Shaping a minibinder against a bacterial glyoxalase-family protein

The starting design is a helical minibinder of 69 residues, set against a bacterial protein of the glyoxalase/bleomycin resistance/extradiol dioxygenase family. All structures and binding changes here are computed predictions, unconfirmed by measurement.

Target: MVTSRQVNMIDFVEFPVRSLEDLAASKAFFAQVFDWPYQDWGDDYADTVHSGLASGLNADSAHRSEQPLVVVFVSDLPAARRRVLAAGGSITREIFAFPGGQRFHFREPGGNELAVWSECQAD

Starting binder: MSEEFLKKYFKAFKKAAEELYKADLSGIETTEDFKKFIKENPNEFLSHVKPSHHAKKEYLKLFNEVMAQ

Predicted complex (target, then binder):
């Protein structure tokens, strides 16, 4: 099985969950139906690397998307941002840091919001 | 775990948690402060690394080693 990250490919999918109760319900559902083992990250987030494509459940009302969020890996985040704009997309969340990398969000002309991320550069 | 590894992930964690979650981590300045923070606030630490789907393995390794001490 190939598990290495690939440039310009979908790397992760994050599902929004509306409450902590719904987070518990979704974890149980996917564990029962597909045998997905979940790792908890605090009280409001869980993920699995065993769903084929890694995926998460985000109940954090301050940071979760409104729809499933597809996340694409790139090697050059500023270049990806320029290409998004040149192709007719719009930036919905400017480049920000998170532990291990940088990310921005955009909306493509068809109306879907996605995220793009790259690894953090050494300071 | 090496001090170099710990410093790398401490620096990345602090920057991101302050910027993304508006956490006040100003009193956490050394790698020893960071380990103490993790031991005393394990849920908050784990909550602040959750957007980091690609570095989670490294942060879990760090977490488990700190908690075992």
């Amino acid at each position: 099985m190939v598990t290495s990250r690939q440039v310009n490919m979908i790397d992760f999918v994050e599902f929004p969950v509306r409450s902590l109760e719904d987070l518990a319900a979704s974890k149980a559902f996917f564990a029962q139906v597909f045998d997905w083992p979940y790792q908890d990250w605090g009280d409001d987030y869980a993920d699995t690397v065993h769903s084929g494509l890694a995926s998460g459940l985000n109940a954090d009302s301050a940071h979760r998307s409104e729809q499933p969020l597809v996340v694409v890996f790139v090697s050059d985040l500023p270049a990806a941002r320029r290409r998004v704009l040149a192709a007719g997309g719009s930036i919905t969340r400017e480049i920000f840091a998170f532990p291990g990398g940088q990310r921005f969000h955009f909306r493509e002309p068809g109306g879907n919001e996605l995220a793009v991320w790259s690894e953090c550069q050494a300071d | 775990m090496s001090e170099e590894f710990l410093k790398k992930y401490f620096k990345a964690f602090k920057k991101a948690a302050e910027e993304l979650y508006k956490a006040d981590l100003s009193g956490i300045e050394t790698t020893e402060d960071f380990k103490k923070f993790i031991k005393e606030n394990p849920n908050e630490f784990l909550s602040h690394v959750k957007p980091s789907h690609h570095a989670k393995k490294e942060y879990l390794k760090l977490f488990n080693e700190v908690m075992a001490q």

The binder's first helix lies along the target's loop from Phe96 to Gly100, while its third and fourth helices meet the target's Trp41. In the loop between those two helices, the binder's Lys50 forms salt bridges with the target's Asp44 and Asp60, and its His53 rests on the target's Phe12. Each variant adds substitutions to the baseline, meaning the best design so far.

1. With Ala16Arg and Lys56Phe, predicted binding comes out weaker than for the baseline. Originally, Ala16 sits against the target's Phe98 and Pro99, and Lys56 pairs with the target's Asp47. The variant cannot be placed reliably, so crowding by arginine and loss of the salt bridge are only possible explanations.

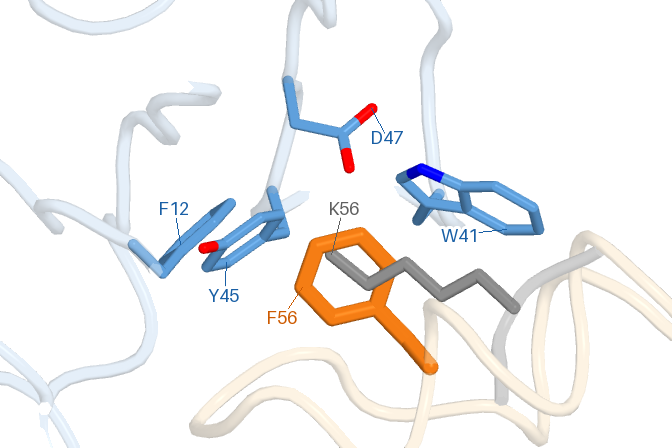
Lys56Phe near the target's Trp41, Tyr45 and Asp47, with the old side chain gray, the new one orange and target residues blue. The close-ups each come from a single predicted structure, whose polar contacts are dashed; the discussion ignores those that don't recur across predictions.

2. With Ala12Leu and Ala16Gly, predicted binding improves. Leu12 reaches the target's Cys120, where alanine only grazed Pro99 and Gly100. Gly16 makes less contact than alanine did, perhaps letting the helix settle, and the binder's Glu19 gains a hydrogen bond to the backbone of the target's Ala97. The pair enters the baseline, with the credit undivided.

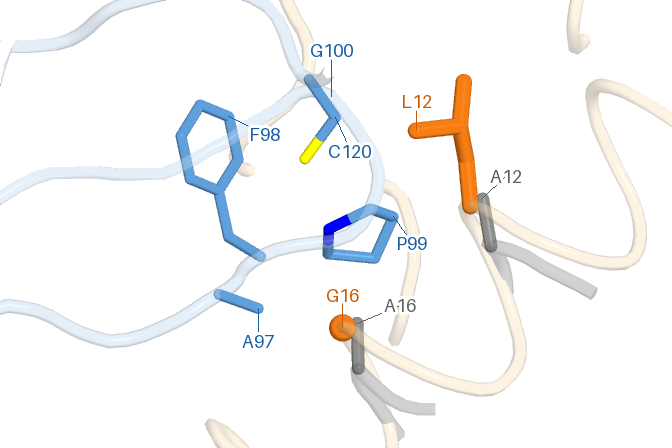
Ala16Gly and Ala12Leu beside the target's Ala97 to Gly100 and Cys120.

3. Predicted affinity after Ser52Ala and Lys56Phe is about unchanged. Ala52 trades a hydrogen bond to the target's Gly100 backbone for packing against Phe98 and Pro99. Phe56 gives up the salt bridge but lies against the target's Trp41, Tyr45 and Asp47. Nonpolar contact may offset the lost polar bonds, and the baseline stands.

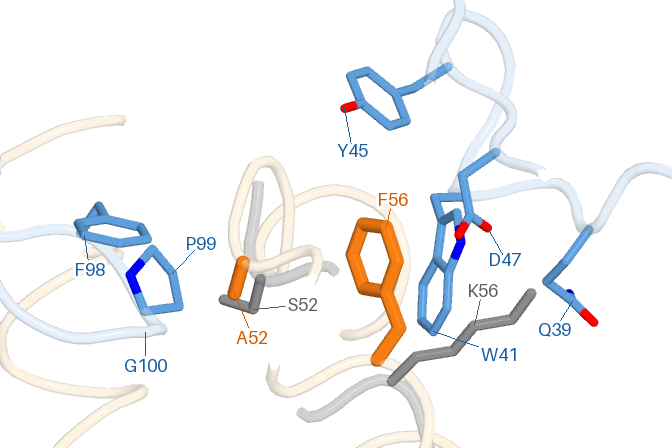
Lys56Phe and Ser52Ala with the target's Trp41, Tyr45, Asp47, Phe98 and Pro99.

4. The model says His54Asn and Met67Gln leave binding roughly intact. Asn54 keeps histidine's hydrogen bond to the target's Gly100 backbone and its contact with Trp117, but loses Arg5 and Phe98, suggesting the ring is dispensable. Binder position 67 has no lasting contact either way. Neither substitution is kept.

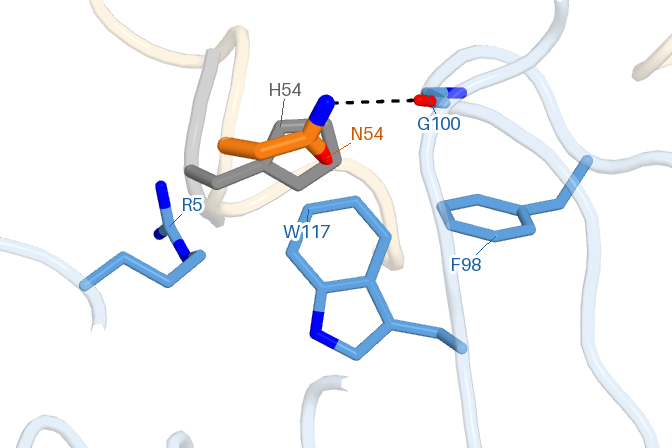
His54Asn among the target's Arg5, Phe98, Gly100 and Trp117.

5. Modeled next is Glu19Ile, which appears to impair binding. Glutamate rests on the target's Ala97 and hydrogen-bonds to its backbone, something an isoleucine side chain cannot do. That may explain the drop, although the variant yields no trustworthy pose to check.

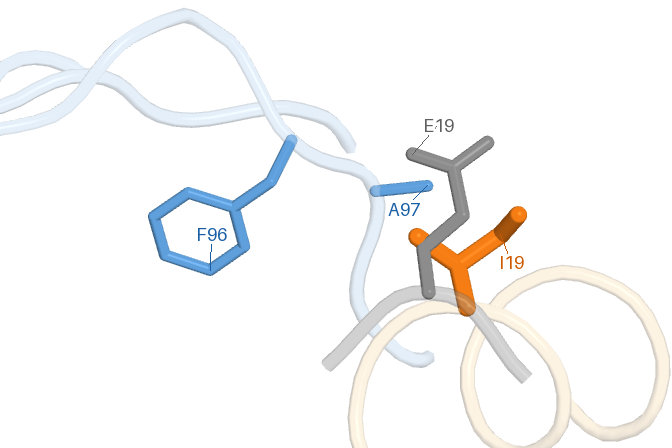
Glu19Ile beside the target's Phe96 and Ala97.

6. With Lys11Glu, predicted binding comes out about equal to the baseline. The salt bridge to the target's Asp123 disappears, and Glu11 finds no stable partner. A pairing with the flexible end of a chain is probably worth little. The baseline keeps lysine.

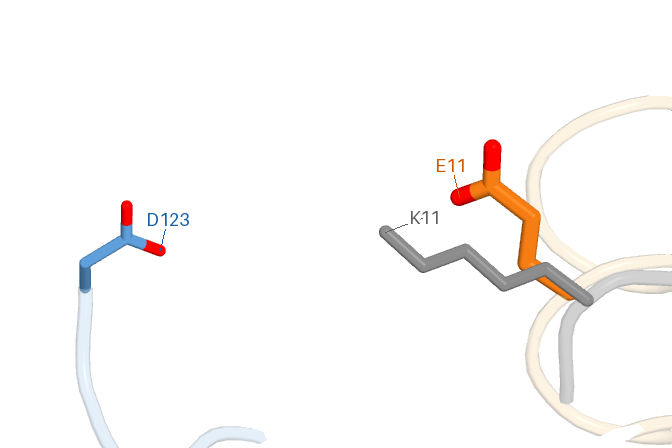
Lys11Glu and the target's Asp123.

7. With Glu19Lys and Tyr21Asn, predicted binding weakens sharply. The substitutions remove the glutamate that bonds to the target's Ala97 and the ring that leans on its His63. No dependable pose emerges, and either loss could contribute.

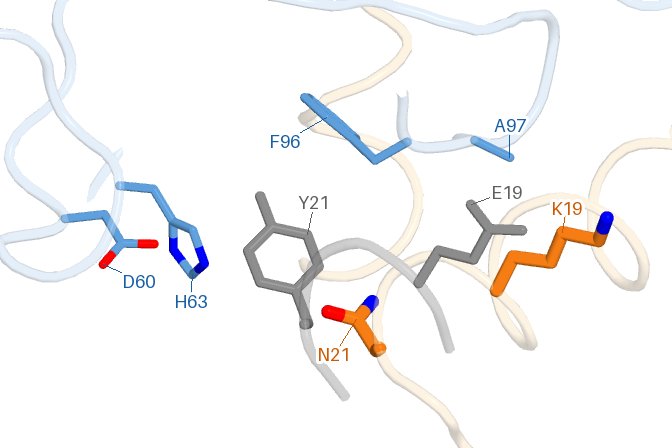
Glu19Lys and Tyr21Asn near the target's His63, Phe96 and Ala97.

8. Predicted affinity after Pro51Tyr is improved. Proline touched only the target's Phe98, whereas tyrosine also reaches Tyr45, His63 and Arg103 and hydrogen-bonds to Asn58 and Asp60. An aromatic ring with a polar tip seems well suited to this partly polar pocket. Tyr51 joins the baseline, even though the binder's Glu19 loses its hydrogen bond.

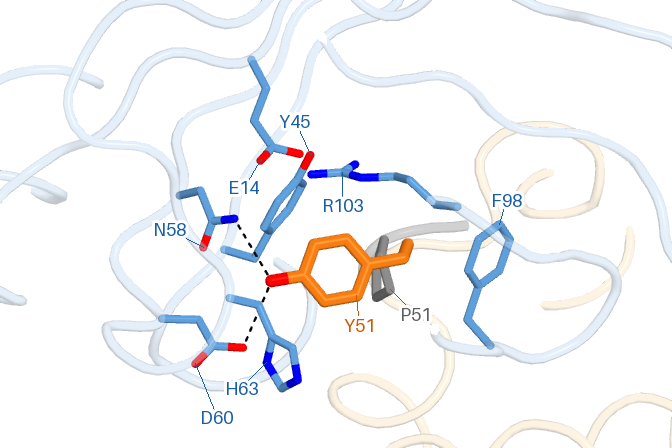
Pro51Tyr among the target's Tyr45, Asn58, Asp60, His63, Phe98 and Arg103.

9. The model says Lys50Trp greatly weakens the interface. Tryptophan still lies against the target's Trp41 and Tyr45, and adds Glu14 and Asn58, but cannot replace the salt bridges to Asp44 and Asp60. The binder's Tyr51 also loses its hydrogen bond to the target's Asn58. A bulky neutral ring apparently fits poorly at this acidic spot.

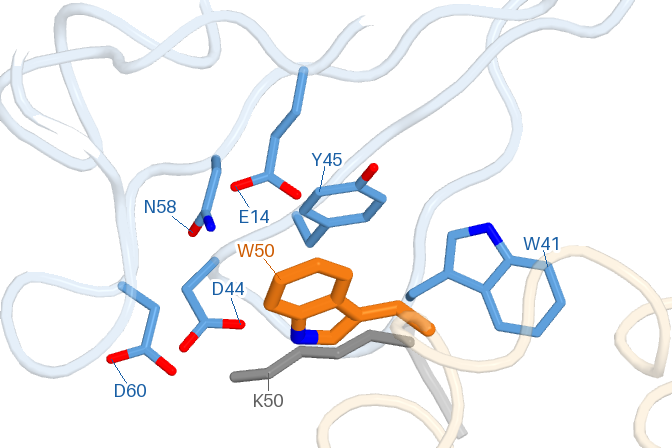
Lys50Trp with the target's Trp41, Asp44, Tyr45 and Asp60.

10. Here the model tests Leu20Ile and Ser52Leu, which appear to impair binding severely. Leu20 had nestled against the target's His63, Phe96 and Phe98, and Ser52 had bonded to the backbone of its Pro99. Altered branching or extra bulk could spoil the fit, but no reliable pose shows which.

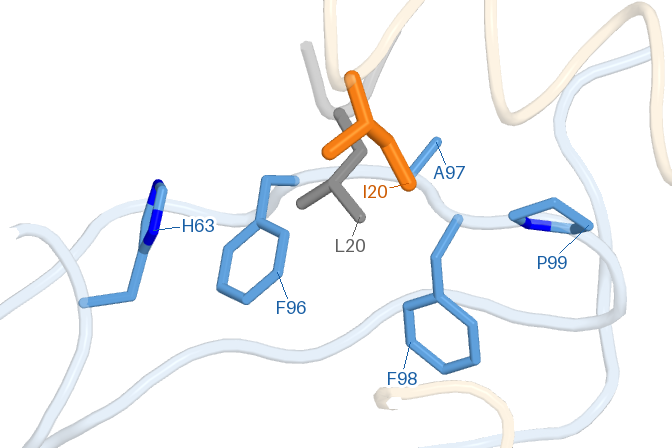
Leu20Ile near the target's His63, Phe96 and Phe98.

11. With Lys11Ser and Ser52Arg, predicted binding comes out far weaker than for the baseline. Ser11 gains a hydrogen bond to the target's Asp123 backbone. Arg52 abandons the bond to the target's Pro99 for contact with Phe98 and Trp117, while the binder's Tyr51 and His53 both lose hydrogen bonds. Since position 11 tolerated glutamate, the long arginine is the likelier cause.

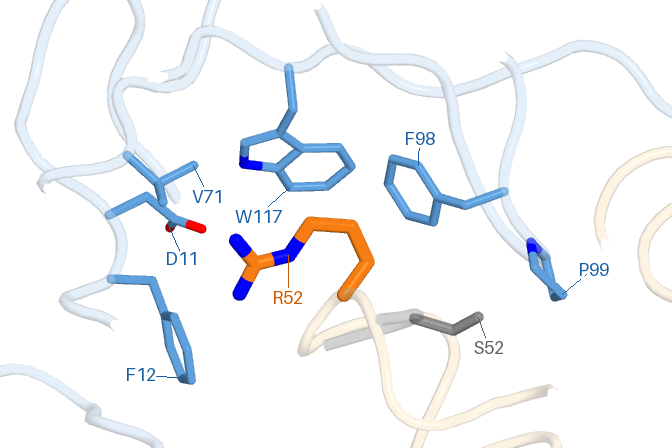
Ser52Arg beside the target's Phe98, Pro99 and Trp117.

12. With Leu12Tyr, Glu19Met, Tyr59Ile and Leu60Ala, predicted binding weakens. Tyr12 finds the target's Pro99, Gly100 and Cys120, and Met19 stays on Ala97. The smaller Ile59 and Ala60 only brush the target's Trp41, where their predecessors covered Pro99, Gln39 and Trp41. Thinner packing from the fourth helix is one plausible cause.

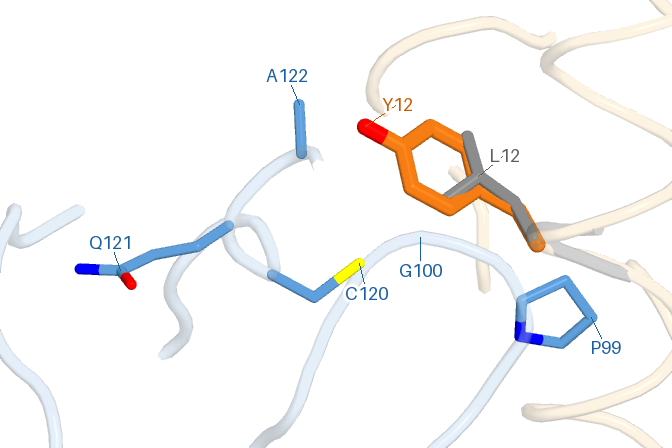
Leu12Tyr with the target's Pro99, Gly100 and Cys120.

13. Predicted affinity after Lys8Phe and His54Ala is improved. Phe8 settles on the target's Ala122, which lysine hardly reached, and Ala54 retains contact with Trp117. The binder's His53 shifts from the target's Tyr45 toward Phe98 and Trp117, possibly using room freed by alanine. Both substitutions are kept, though their separate effects are unknown.

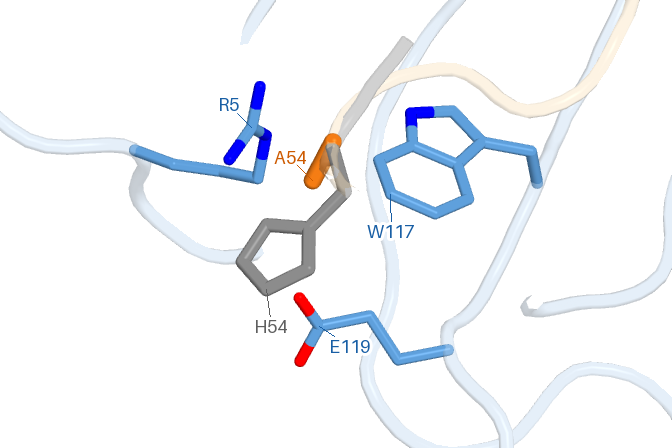
His54Ala near the target's Arg5, Trp117 and Glu119.

14. The model says Leu12Glu, Gly16Ala, His53Lys and Tyr59Phe greatly weaken the interface. Lys53 loses the target's Phe98 and brings a positive charge close to its Arg103, so repulsion is a reasonable suspect. Meanwhile Glu12 moves from the target's Gly100 to Cys120, Ala16 presses on Ala97 through Pro99, and Phe59 stays on Pro99. No single cause is isolated.

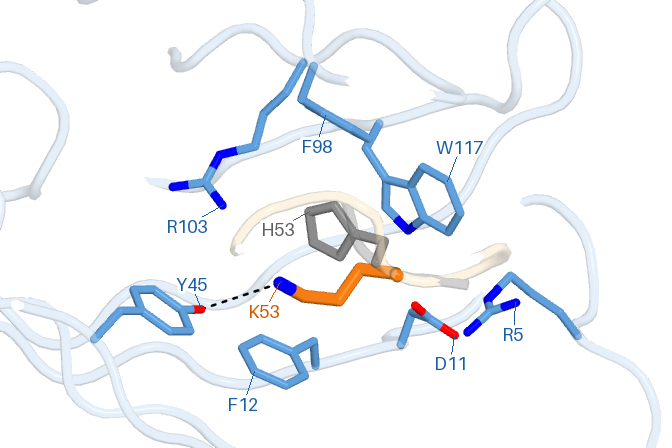
His53Lys among the target's Phe12, Phe98, Arg103 and Trp117.

15. This variant models Leu20Phe, Ser47Asn, Lys50Met and Tyr51Glu, which appear to impair binding severely. No convincing pose is found. Methionine cannot form lysine's salt bridges, and Glu51 puts a negative charge where tyrosine bonded to the target's Asp60. The larger side chains at 20, by the target's Phe96, and 47, by its Trp41, may also matter.

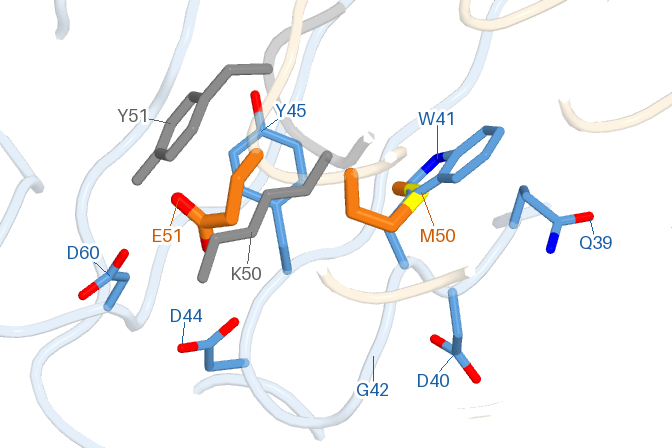
Tyr51Glu and Lys50Met, laid onto the earlier design's pose, near the target's Asp44, Tyr45 and Asp60.

16. With Leu12Ile and Lys50Arg, predicted binding comes out far weaker than for the baseline. Ile12 touches the target's Cys120 instead of Gly100. Arg50 preserves the salt bridges, yet neighboring Tyr51 loses its hold on the target's Asp60 and His63. Charge alone may not suffice at position 50, though isoleucine could share the blame.

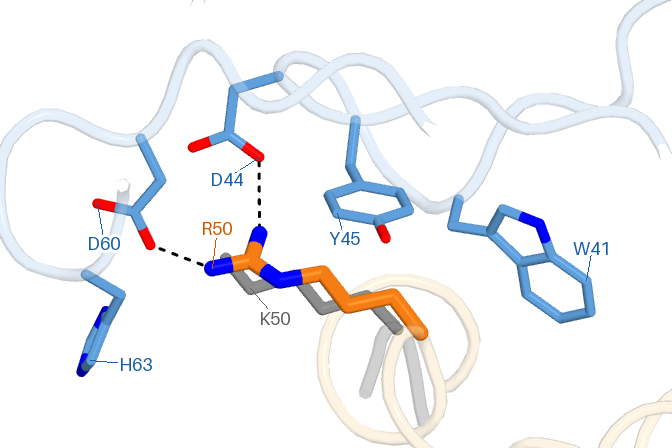
Lys50Arg with the target's Trp41, Asp44, Asp60 and His63.

17. With Ser52Glu, predicted binding weakens sharply. The backbone hydrogen bond moves from the target's Pro99 to Gly100, while the binder's His53 and Ala54 lose contact with the target's Phe98 and Trp117, respectively. Taken with the alanine, leucine and arginine variants, this suggests that position 52 has room only for a small side chain.

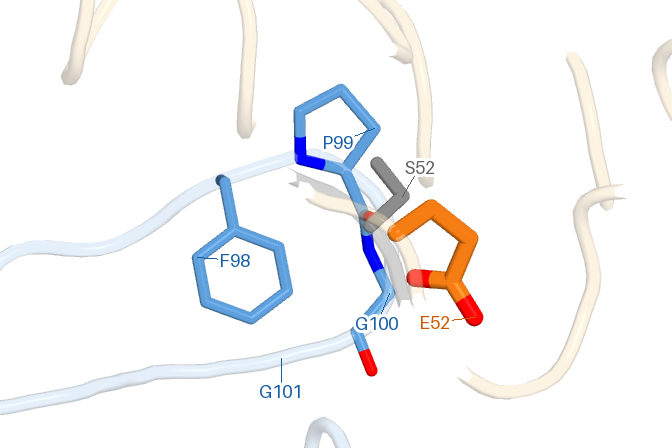
Ser52Glu against the target's loop from Phe98 to Gly101.

18. Predicted affinity after Phe5Glu, Ala17Val, His48Leu and His53Phe is improved. Phe53 keeps histidine's contacts with the target's Phe12, Phe98 and Trp117 and adds Val71, a natural match for a hydrophobic ring. Val17 now sits firmly on the target's Pro99, which Leu48, like the histidine before it, only skims. Position 5 stays off the interface. All four are carried forward, with none tested alone.

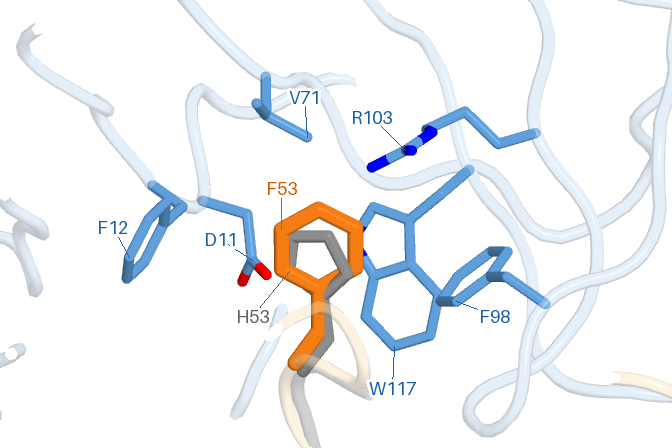
His53Phe among the target's Phe12, Val71, Phe98 and Trp117.

19. The model says Leu46Phe and Lys56Leu weaken the interface. Both positions still touch the target's Trp41, but the salt bridge to its Asp47 is gone, and the binder's Leu12 loses the target's Pro99, Gly100 and Cys120. Variant 3 tolerated losing that bridge, so it may not be the whole explanation.

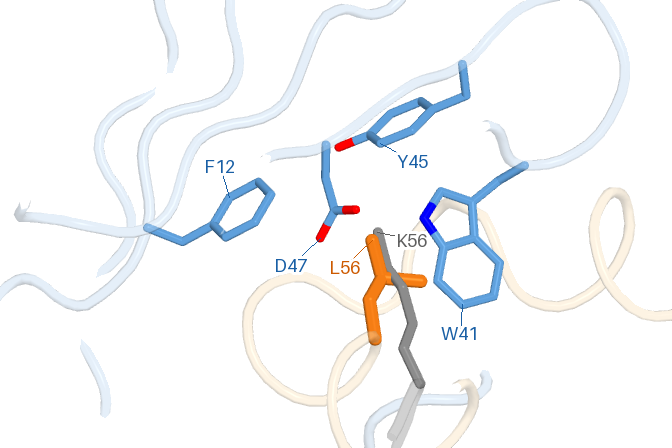
Lys56Leu near the target's Trp41, Tyr45 and Asp47.

The best design is variant 18, which has a confidently modeled interface and is predicted to bind far better than the start. It carries Phe5Glu, Lys8Phe, Ala12Leu, Ala16Gly, Ala17Val, His48Leu, Pro51Tyr, His53Phe and His54Ala.

Final binder: MSEEELKFYFKLFKKGVEELYKADLSGIETTEDFKKFIKENPNEFLSLVKYSFAAKKEYLKLFNEVMAQ

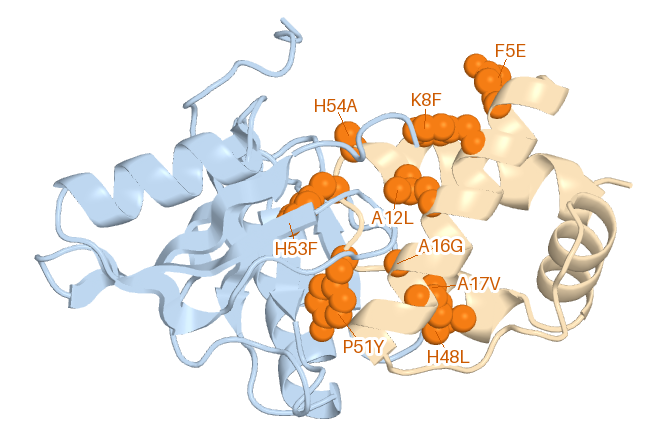
The final complex, with the target pale blue, the binder pale orange and side chains that differ from the start shown as orange spheres.

The predictions favor a precise fit at binder positions 50 to 53. They call for lysine at 50 to pair with the target's Asp44 and Asp60, and tyrosine at 51 to hydrogen-bond with its Asn58 and Asp60. Position 52 should stay small, while the best design puts phenylalanine at 53, against the target's Phe12, Val71, Phe98 and Trp117. Alanine suffices at 54.

Along the target's Phe96 to Gly100 loop, the favored combination is the binder's Leu12, Gly16, Val17, Glu19 and Leu20, though most were tested only in groups. The binder's Leu46, Val49, Lys56 and Leu60 cover the target's Trp41, and its Tyr59 rests on the target's Pro99. Charge at binder position 11 seems to matter little. The predictions argue against replacing the binder's Lys50 or Glu19 and against enlarging position 52, and, less firmly, against bulk at 16 or a positive charge at 53.